# Mutating a nanobody against a bacterial DNA-binding protein

The target is a DNA-binding protein from Pseudomonadota, possibly a single domain of it: MNKAILINTEMIERDLFERHGPMISDDALRIALGYRSMDAFRQALTRKTVPIPIFSVENRRGKYALVKDLAFWLAKQRNESIQ

The starting nanobody, numbered sequentially along its chain: QGQLVESGGGLVQPGGSLRLSCADAGDLFKRSFLAWYRQAPGKERELVARIFLSGTTEYADFVKGRFTISRDNAKSTLYLQMNSLKPEDTAMYYCARIYTRIGGEPEEYWGQGTRVTVSA

Predicted complex (target, then binder):
Amino acid sequence: MNKAILINTEMIERDLFERHGPMISDDALRIALGYRSMDAFRQALTRKTVPIPIFSVENRRGKYALVKDLAFWLAKQRNESIQ
Amino acid sequence: QGQLVESGGGLVQPGGSLRLSCADAGDLFKRSFLAWYRQAPGKERELVARIFLSGTTEYADFVKGRFTISRDNAKSTLYLQMNSLKPEDTAMYYCARIYTRIGGEPEEYWGQGTRVTVSA
């Protein structure tokens, strides 16, 4: 597919993985997605407008995303900033 | 404009199939996650299926493997293949394009809908 997006995704994923491991949650996830507050993030979850898959982990509080999914989305946003 | 045009609805017998299409004339299609919603008379609009930029899909529980959402970025078209249709699937079906920028409000665009009627 688009090789530039794949390379950017791998670089972003590596950096995020070093900081957060394979998953990112709650306030760190909110910040990475650019929501101004946890209330804004929760509203987006309720309205189903969060742009990447979000899941819960059994017997754990909070909302999670795979760093891989977040990295892919961030790579796409970077390419879109030119427009 | 960012106008979405649904098609492919109609009258079908229980157990039948329909393929809904949603054409997008705008240039945000490739940058957006996409969804199908439905609304039956007197009921609230509900999510049927959605597909993210990554290609990951999510389905409402009532779908139970009967529907498949897909997107064709080259044609700027979203699809919903509906199999094993039941009378309770009767509704107006809407496509939605949701574009979310970092730090911005989501930009939601909706089609006018296509009617699906499932009756004996």
């Amino acid at each position: 597919m688009n090789k530039a997006i794949l390379i950017n995704t791998e670089m972003i994923e590596r950096d995020l993985f070093e900081r957060h491991g394979p998953m990112i949650s709650d306030d760190a996830l909110r910040i990475a997605l650019g929501y101004r507050s946890m209330d804004a993030f929760r509203q987006a979850l309720t309205r189903k407008t969060v742009p990447i898959p979000i899941f819960s982990v059994e017997n754990r509080r909070g909302k999670y995303a795979l760093v891989k999914d977040l990295a892919f989305w961030l790579a796409k946003q970077r390419n879109e900033s030119i427009q | 404009q960012g106008q979405l045009v649904e098609s492919g609805g109609g009258l079908v017998q229980p157990g039948g199939s329909l393929r809904l299409s949603c054409a997008d004339a705008g240039d945000l299609f490739k940058r957006s996650f996409l969804a199908w919603y439905r609304q039956a008379p007197g009921k609230e609009r509900e999510l049927v299926a959605r597909i993210f930029l990554s290609g990951t899909t999510e389905y409402a529980d009532f779908v139970k493997g009967r529907f498949t959402i897909s997107r064709d970025n080259a044609k700027s078209t979203l699809y919903l293949q509906m199999n094993s249709l039941k009378p309770e699937d009767t509704a107006m079906y809407y496509c939605a394009r949701i574009y979310t920028r970092i730090g911005g409000e989501p930009e939601e665009y909706w089609g006018q809908g296509t009617r699906v009627t499932v009756s004996a």

Every structure and binding outcome here is a computed prediction, not a measurement.

## 1. Thr100 to Arg, Glu108 to Tyr

In the binder's CDR3, Thr100 hydrogen-bonds to the target's Thr49 backbone and touches its Pro51, while Glu108 pairs with target Arg47. Should we expect Thr100 to Arg with Glu108 to Tyr to leave binding intact, or change it?

Predicted binding changes for the worse. No reliable pose emerges, so either mutation could be responsible.

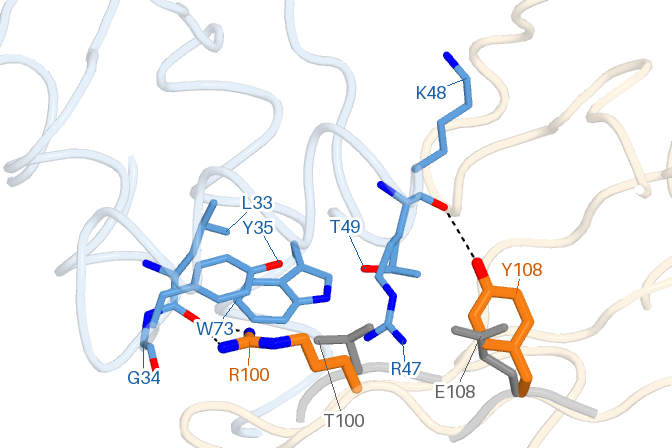
Thr100 to Arg and Glu108 to Tyr near target Arg47 and Thr49, with old side chains gray, new ones orange and target residues blue. Throughout, dashed lines are the polar contacts of just the one model drawn; the text goes by what most predictions agree on, which may be fewer bonds.

## 2. Leu53 to Val, Glu108 to Ala

Leu53 in CDR2 rests against target Phe72 and Lys76. Could Leu53 to Val, plus Glu108 to Ala at the salt bridge with target Arg47, weaken the interaction?

Yes, it is predicted to. The pose is uncertain, though both variants so far give up Glu108, a possible shared cause.

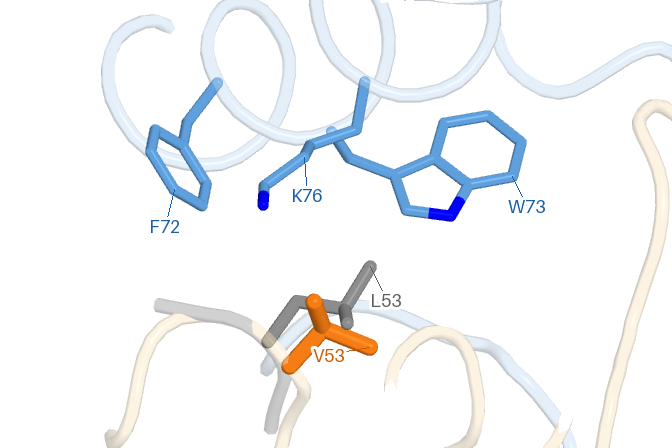
Leu53 to Val beside target Phe72, Trp73 and Lys76.

## 3. Leu53 to Phe

Is the interaction likely to be reinforced by Leu53 to Phe, at that same contact with target Phe72 and Lys76?

No, it is predicted to suffer, and the starting design remains the parent. The ring may be too bulky, but there is no dependable pose to confirm this.

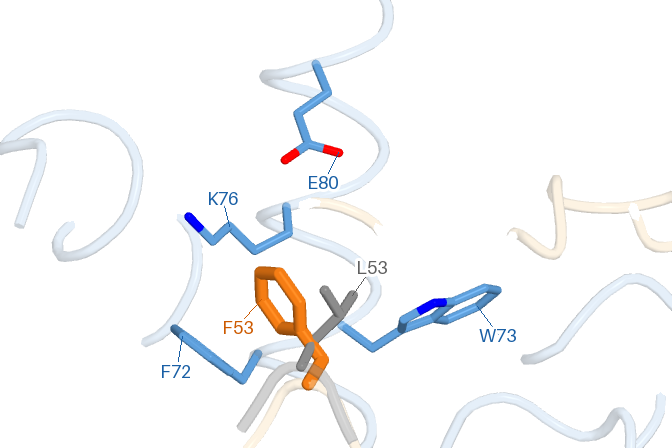
Leu53 to Phe near target Phe72, Lys76 and Glu80.

## 4. Arg31 to Tyr, Ser32 to Asp

In CDR1, Arg31 touches target Glu80 and hydrogen-bonds to target Gln83, while Ser32 has no steady partner. Should we expect Arg31 to Tyr with Ser32 to Asp to preserve binding, or change it?

Predicted binding improves, and this variant becomes the parent. Tyr31 makes a backbone hydrogen bond to target Lys76. Asp32 touches the target's Pro51, hydrogen-bonds to its Trp73 and forms a salt bridge with its Lys76. The charge pairing plausibly helps, although the two mutations are not separated.

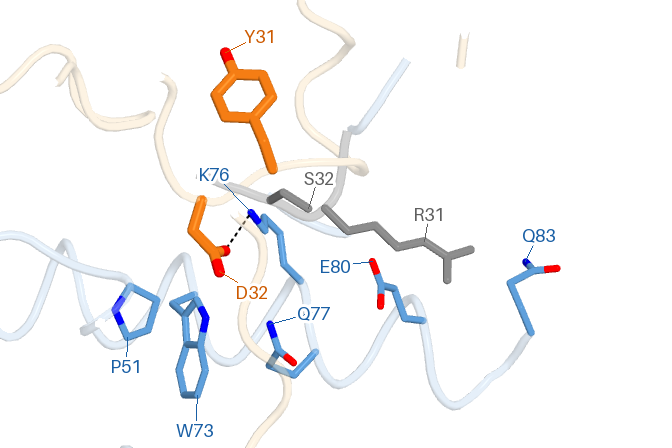
Arg31 to Tyr and Ser32 to Asp among target Pro51, Trp73, Lys76 and Glu80.

## 5. Ser54 to Leu

In this parent, CDR2's Ser54 only grazes target Pro53 and Asp69. Could Ser54 to Leu weaken the interaction?

Unlikely; it is predicted to strengthen it, and the mutation is kept. Leu54 settles against target Phe72, probably covering aromatic surface that a small, polar serine leaves exposed.

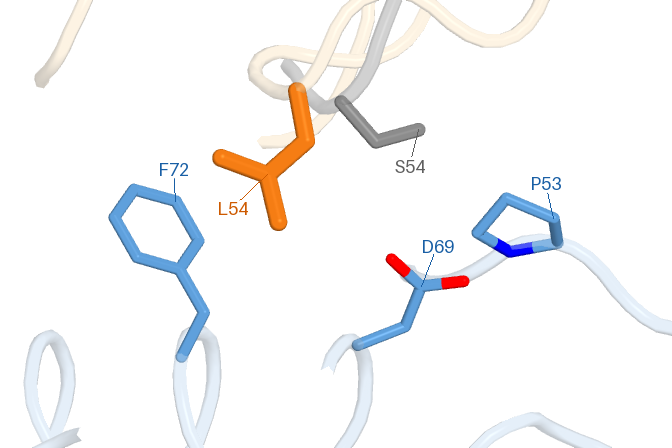
Ser54 to Leu beside target Pro53, Asp69 and Phe72.

## 6. Pro106 to Glu

Pro106 in CDR3 lies against target Thr49. Is the interaction likely to be reinforced by Pro106 to Glu?

No, predicted binding falls sharply, and no convincing pose is found. Proline's rigid ring may help shape the loop as well as supplying a contact.

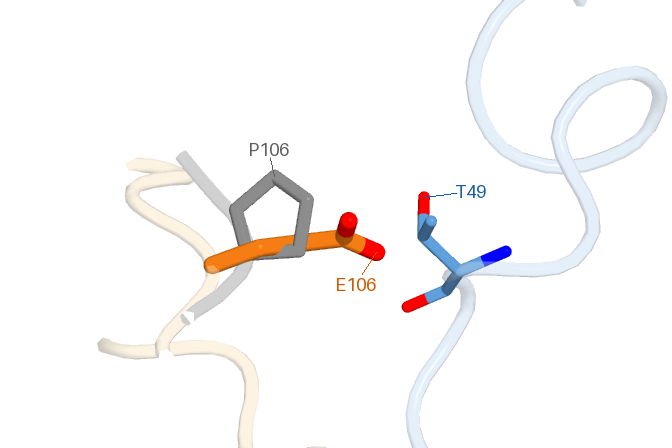
Pro106 to Glu, overlaid on the parent's pose, beside target Thr49.

## 7. Asp32 to Trp, Pro106 to Ser

The binder's Asp32 engages target Pro51, Trp73 and Lys76, and its Pro106 meets target Thr49. Should we expect Asp32 to Trp with Pro106 to Ser to leave binding intact, or alter it?

Predicted binding becomes far worse, with no trustworthy pose. Losing the acid, adding bulk and loosening CDR3 could each contribute.

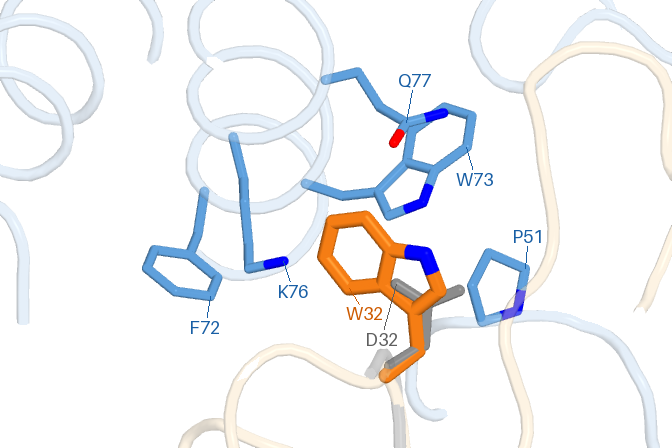
Asp32 to Trp among target Pro51, Trp73 and Lys76.

## 8. Leu53 to Ile

The binder's Leu53 still leans on target Phe72 and Lys76. Could Leu53 to Ile weaken the interaction?

Unlikely; modelled binding strengthens, and Ile53 joins the parent. It touches the same residues, so the contacts do not explain the gain. Since phenylalanine fares worse here, as does valine in a double mutation, the site may prefer leucine's size with different branching.

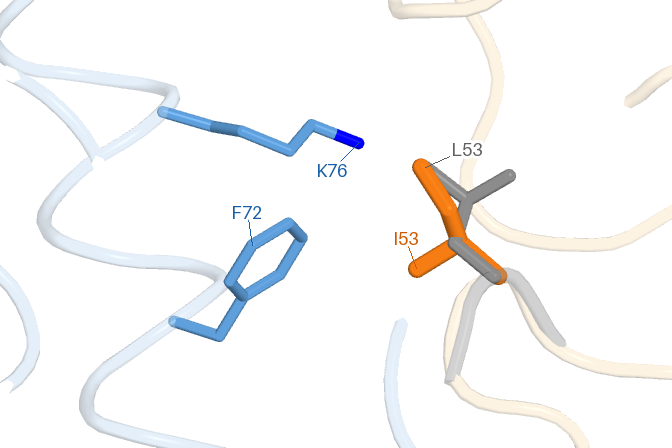
Leu53 to Ile beside target Phe72 and Lys76.

## 9. Asp32 to Met

The binder's Asp32 touches target Pro51 and bonds with target Trp73 and Lys76. Is Asp32 to Met likely to reinforce the interaction?

No, it is predicted to undermine it severely. Methionine touches the same residues but makes neither the hydrogen bond nor the salt bridge. This single mutation suggests that nonpolar packing cannot replace the carboxylate's bonds.

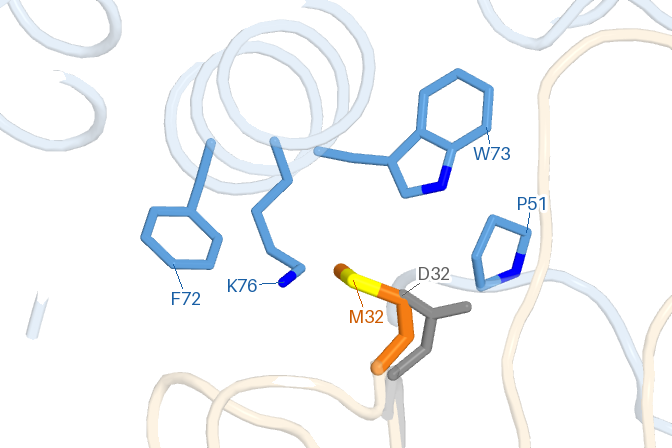
Asp32 to Met among target Pro51, Phe72, Trp73 and Lys76.

## 10. Phe33 to Tyr, Leu54 to Phe

CDR1's Phe33 now only brushes target Lys48 and Val50, while CDR2's Leu54 meets target Phe72. Should we expect Phe33 to Tyr with Leu54 to Phe to maintain binding, or change it?

Predicted binding drops steeply. Tyr33 remains marginal, and Phe54 spreads across target Lys68, Asp69 and Phe72. However, the hydrogen bonds from Asp32 to target Trp73 and from Thr100 to target Thr49 disappear. Extra bulk at either position may shift the binder away from these partners.

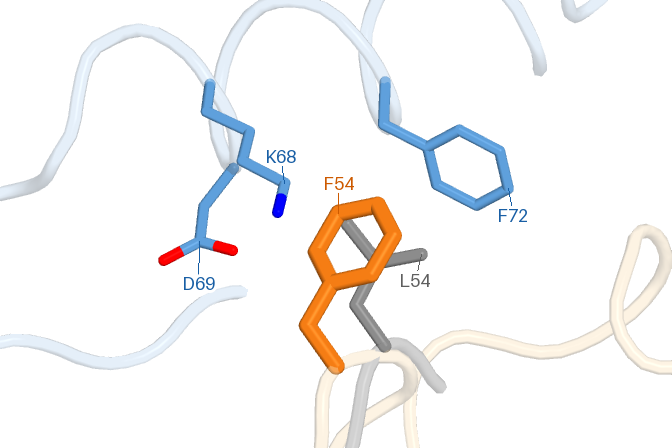
Leu54 to Phe beside target Lys68, Asp69 and Phe72.

## 11. Phe33 to Asp, Phe52 to Val

Phe52 in CDR2 covers target Pro51, Ile52 and Pro53, whereas the binder's Phe33 skims target Lys48 and Val50. Could Phe33 to Asp with Phe52 to Val weaken the interaction?

Yes, the predicted loss is large, and the pose is unresolved. Removing both rings may strip away too much nonpolar surface.

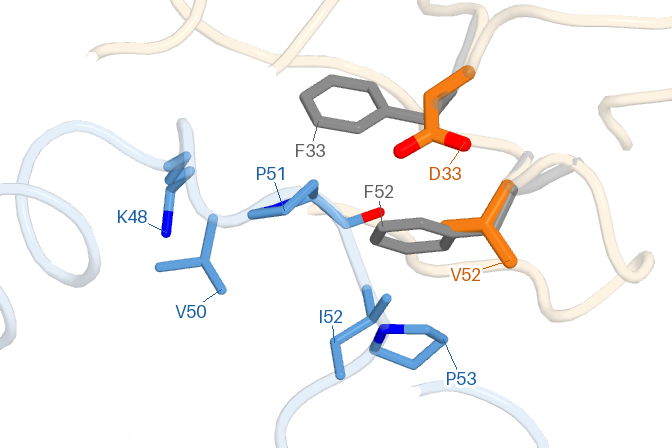
Phe33 to Asp and Phe52 to Val, overlaid on the parent's pose, near target Lys48, Pro51 and Pro53.

## 12. Phe52 to Val

Is the interaction likely to be reinforced by Phe52 to Val alone, replacing the ring over target Pro51, Ile52 and Pro53?

No, this mutation is enough for a large predicted loss. Valine reaches only target Pro53, apparently too short to span this nonpolar stretch.

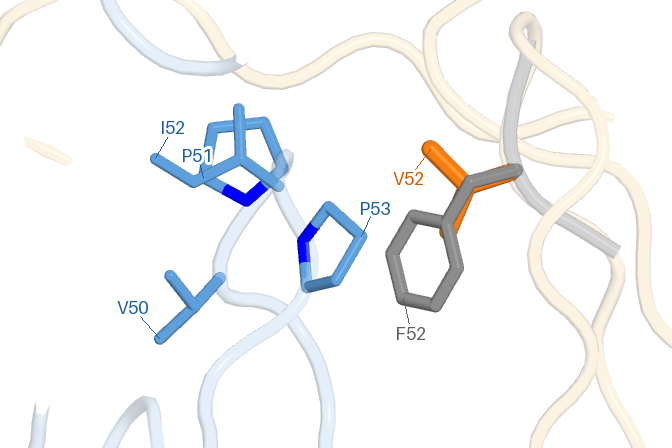
Phe52 to Val beside target Pro51, Ile52 and Pro53.

## 13. Arg50 to His

Arg50 in CDR2 hydrogen-bonds to the backbone of target Lys48. Should we expect Arg50 to His to leave binding intact, or change it?

Computed binding changes greatly for the worse. His50 finds no steady partner, and the binder's Asp32 loses its bond to target Trp73. Histidine probably lacks the reach to anchor the target's loop.

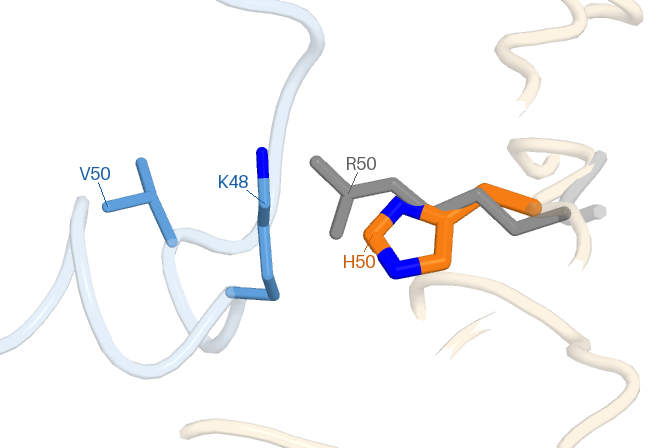
Arg50 to His near target Lys48 and Val50.

## 14. Phe52 to Met

Could Phe52 to Met, swapping the ring on target Pro51, Ile52 and Pro53 for a flexible chain, weaken the interaction?

Yes, predicted binding is far weaker. Met52 keeps target Ile52 and Pro53 but misses Pro51, and the binder's Thr100 loses its bond to target Thr49. Valine also misses Pro51, suggesting that a flat aromatic face against this proline matters.

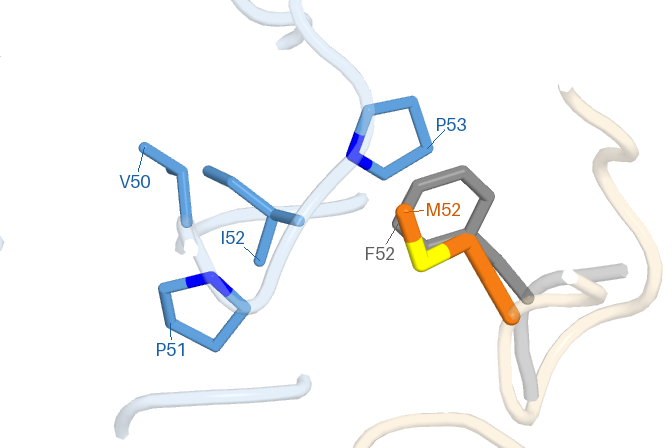
Phe52 to Met beside target Pro51, Ile52 and Pro53.

## 15. Asp32 to Ser, Phe33 to Tyr

In CDR1, Asp32 bonds with target Trp73 and Lys76, while Phe33 lightly meets target Lys48 and Val50. Is Asp32 to Ser with Phe33 to Tyr likely to reinforce the interaction?

No, it is predicted to be much weaker, with no settled pose. Serine cannot form the salt bridge, but Tyr33 also appears in variant 10 and may share the blame.

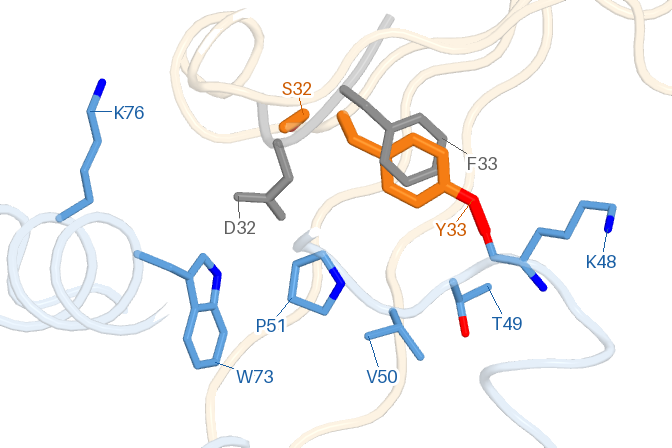
Asp32 to Ser and Phe33 to Tyr near target Lys48, Pro51, Trp73 and Lys76.

## 16. Tyr99 to Lys

In this parent, CDR3's Tyr99 makes only glancing contact with target Gln77 and Glu80. Should we expect Tyr99 to Lys to leave binding intact, or change it?

Predicted binding stays about the same, and the parent keeps Tyr99. Lys99 forms a salt bridge with target Glu80, but the cost of drawing both charges away from water may cancel the benefit.

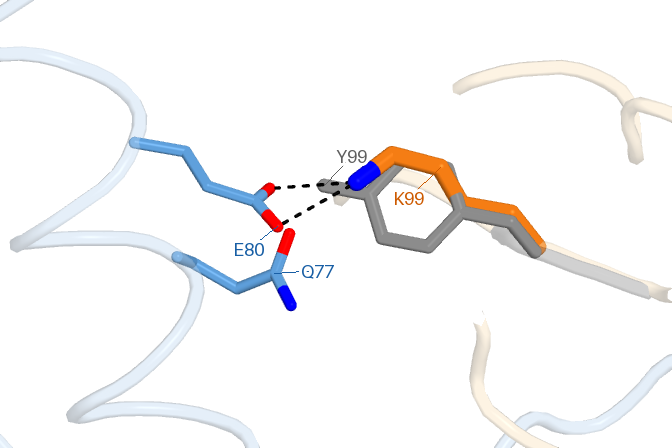
Tyr99 to Lys beside target Gln77 and Glu80.

## 17. Thr100 to His

The binder's Thr100 touches target Pro51, hydrogen-bonds to the target's Thr49 backbone, and bonds through its own backbone to target Trp73. Could Thr100 to His weaken the interaction?

Yes, weaker binding is expected. His100 keeps target Pro51 and gains a backbone bond to target Gln77, but loses both earlier bonds. A compact hydroxyl side chain seems to fit better, consistent with the arginine in variant 1.

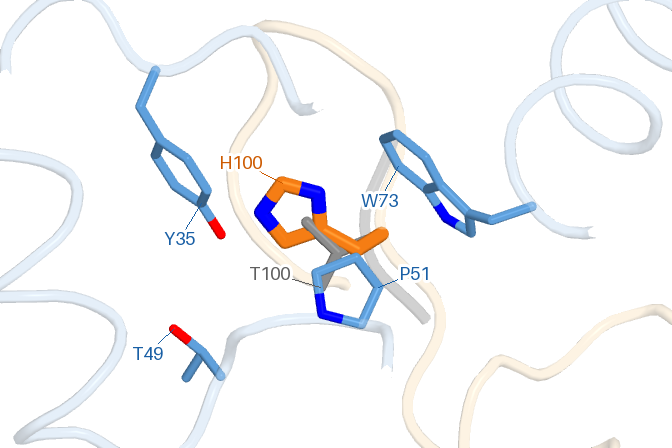
Thr100 to His among target Tyr35, Thr49, Pro51 and Trp73.

## 18. Phe29 to Trp, Asp32 to Glu

In CDR1, Phe29 touches target Met1, and Asp32 engages target Pro51, Trp73 and Lys76. Is the interaction likely to be reinforced by Phe29 to Trp with Asp32 to Glu?

No, predicted binding is far poorer. Trp29 still touches target Met1, while Glu32 keeps aspartate's bonds and adds one to target Gln77. The contacts do not account for the loss, though either larger side chain might strain the fit.

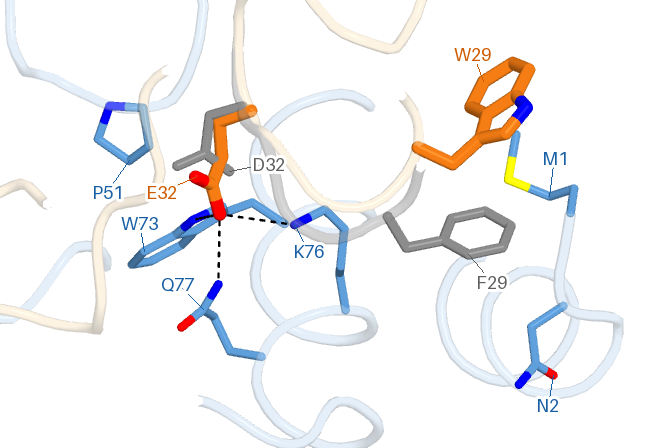
Phe29 to Trp and Asp32 to Glu near target Met1, Trp73, Lys76 and Gln77.

## What the predictions favor

The best design is variant 8, which carries Arg31 to Tyr, Ser32 to Asp, Leu53 to Ile and Ser54 to Leu. Its interface is confidently modelled, and its predicted binding is far better than the starting design's.

Its sequence: QGQLVESGGGLVQPGGSLRLSCADAGDLFKYDFLAWYRQAPGKERELVARIFILGTTEYADFVKGRFTISRDNAKSTLYLQMNSLKPEDTAMYYCARIYTRIGGEPEEYWGQGTRVTVSA

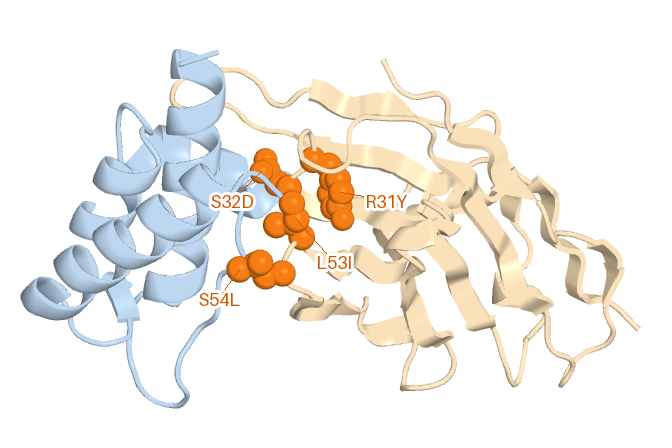
The final complex, with the target pale blue, the binder pale orange and side chains that differ from the start as orange spheres.

Along the target's loop from Lys48 to Pro53, the predictions favor a binder with an aromatic Phe52 over the prolines, a long Arg50 and a compact Thr100 bonding to the backbone, and a rigid Pro106. Against the target's helix, they favor a short acid, Asp32, paired with target Trp73 and Lys76, and medium aliphatic side chains, Ile53 and Leu54, on target Phe72. The binder's Tyr31 accompanies Asp32 without a test of its own, and its position 99 accepts tyrosine or lysine.

The predictions argue against removing the binder's acid at 32, ring at 52 or proline at 106, shortening Arg50, or enlarging residues 53 and 100. They also discourage adding contacts at the expense of the existing hydrogen bonds.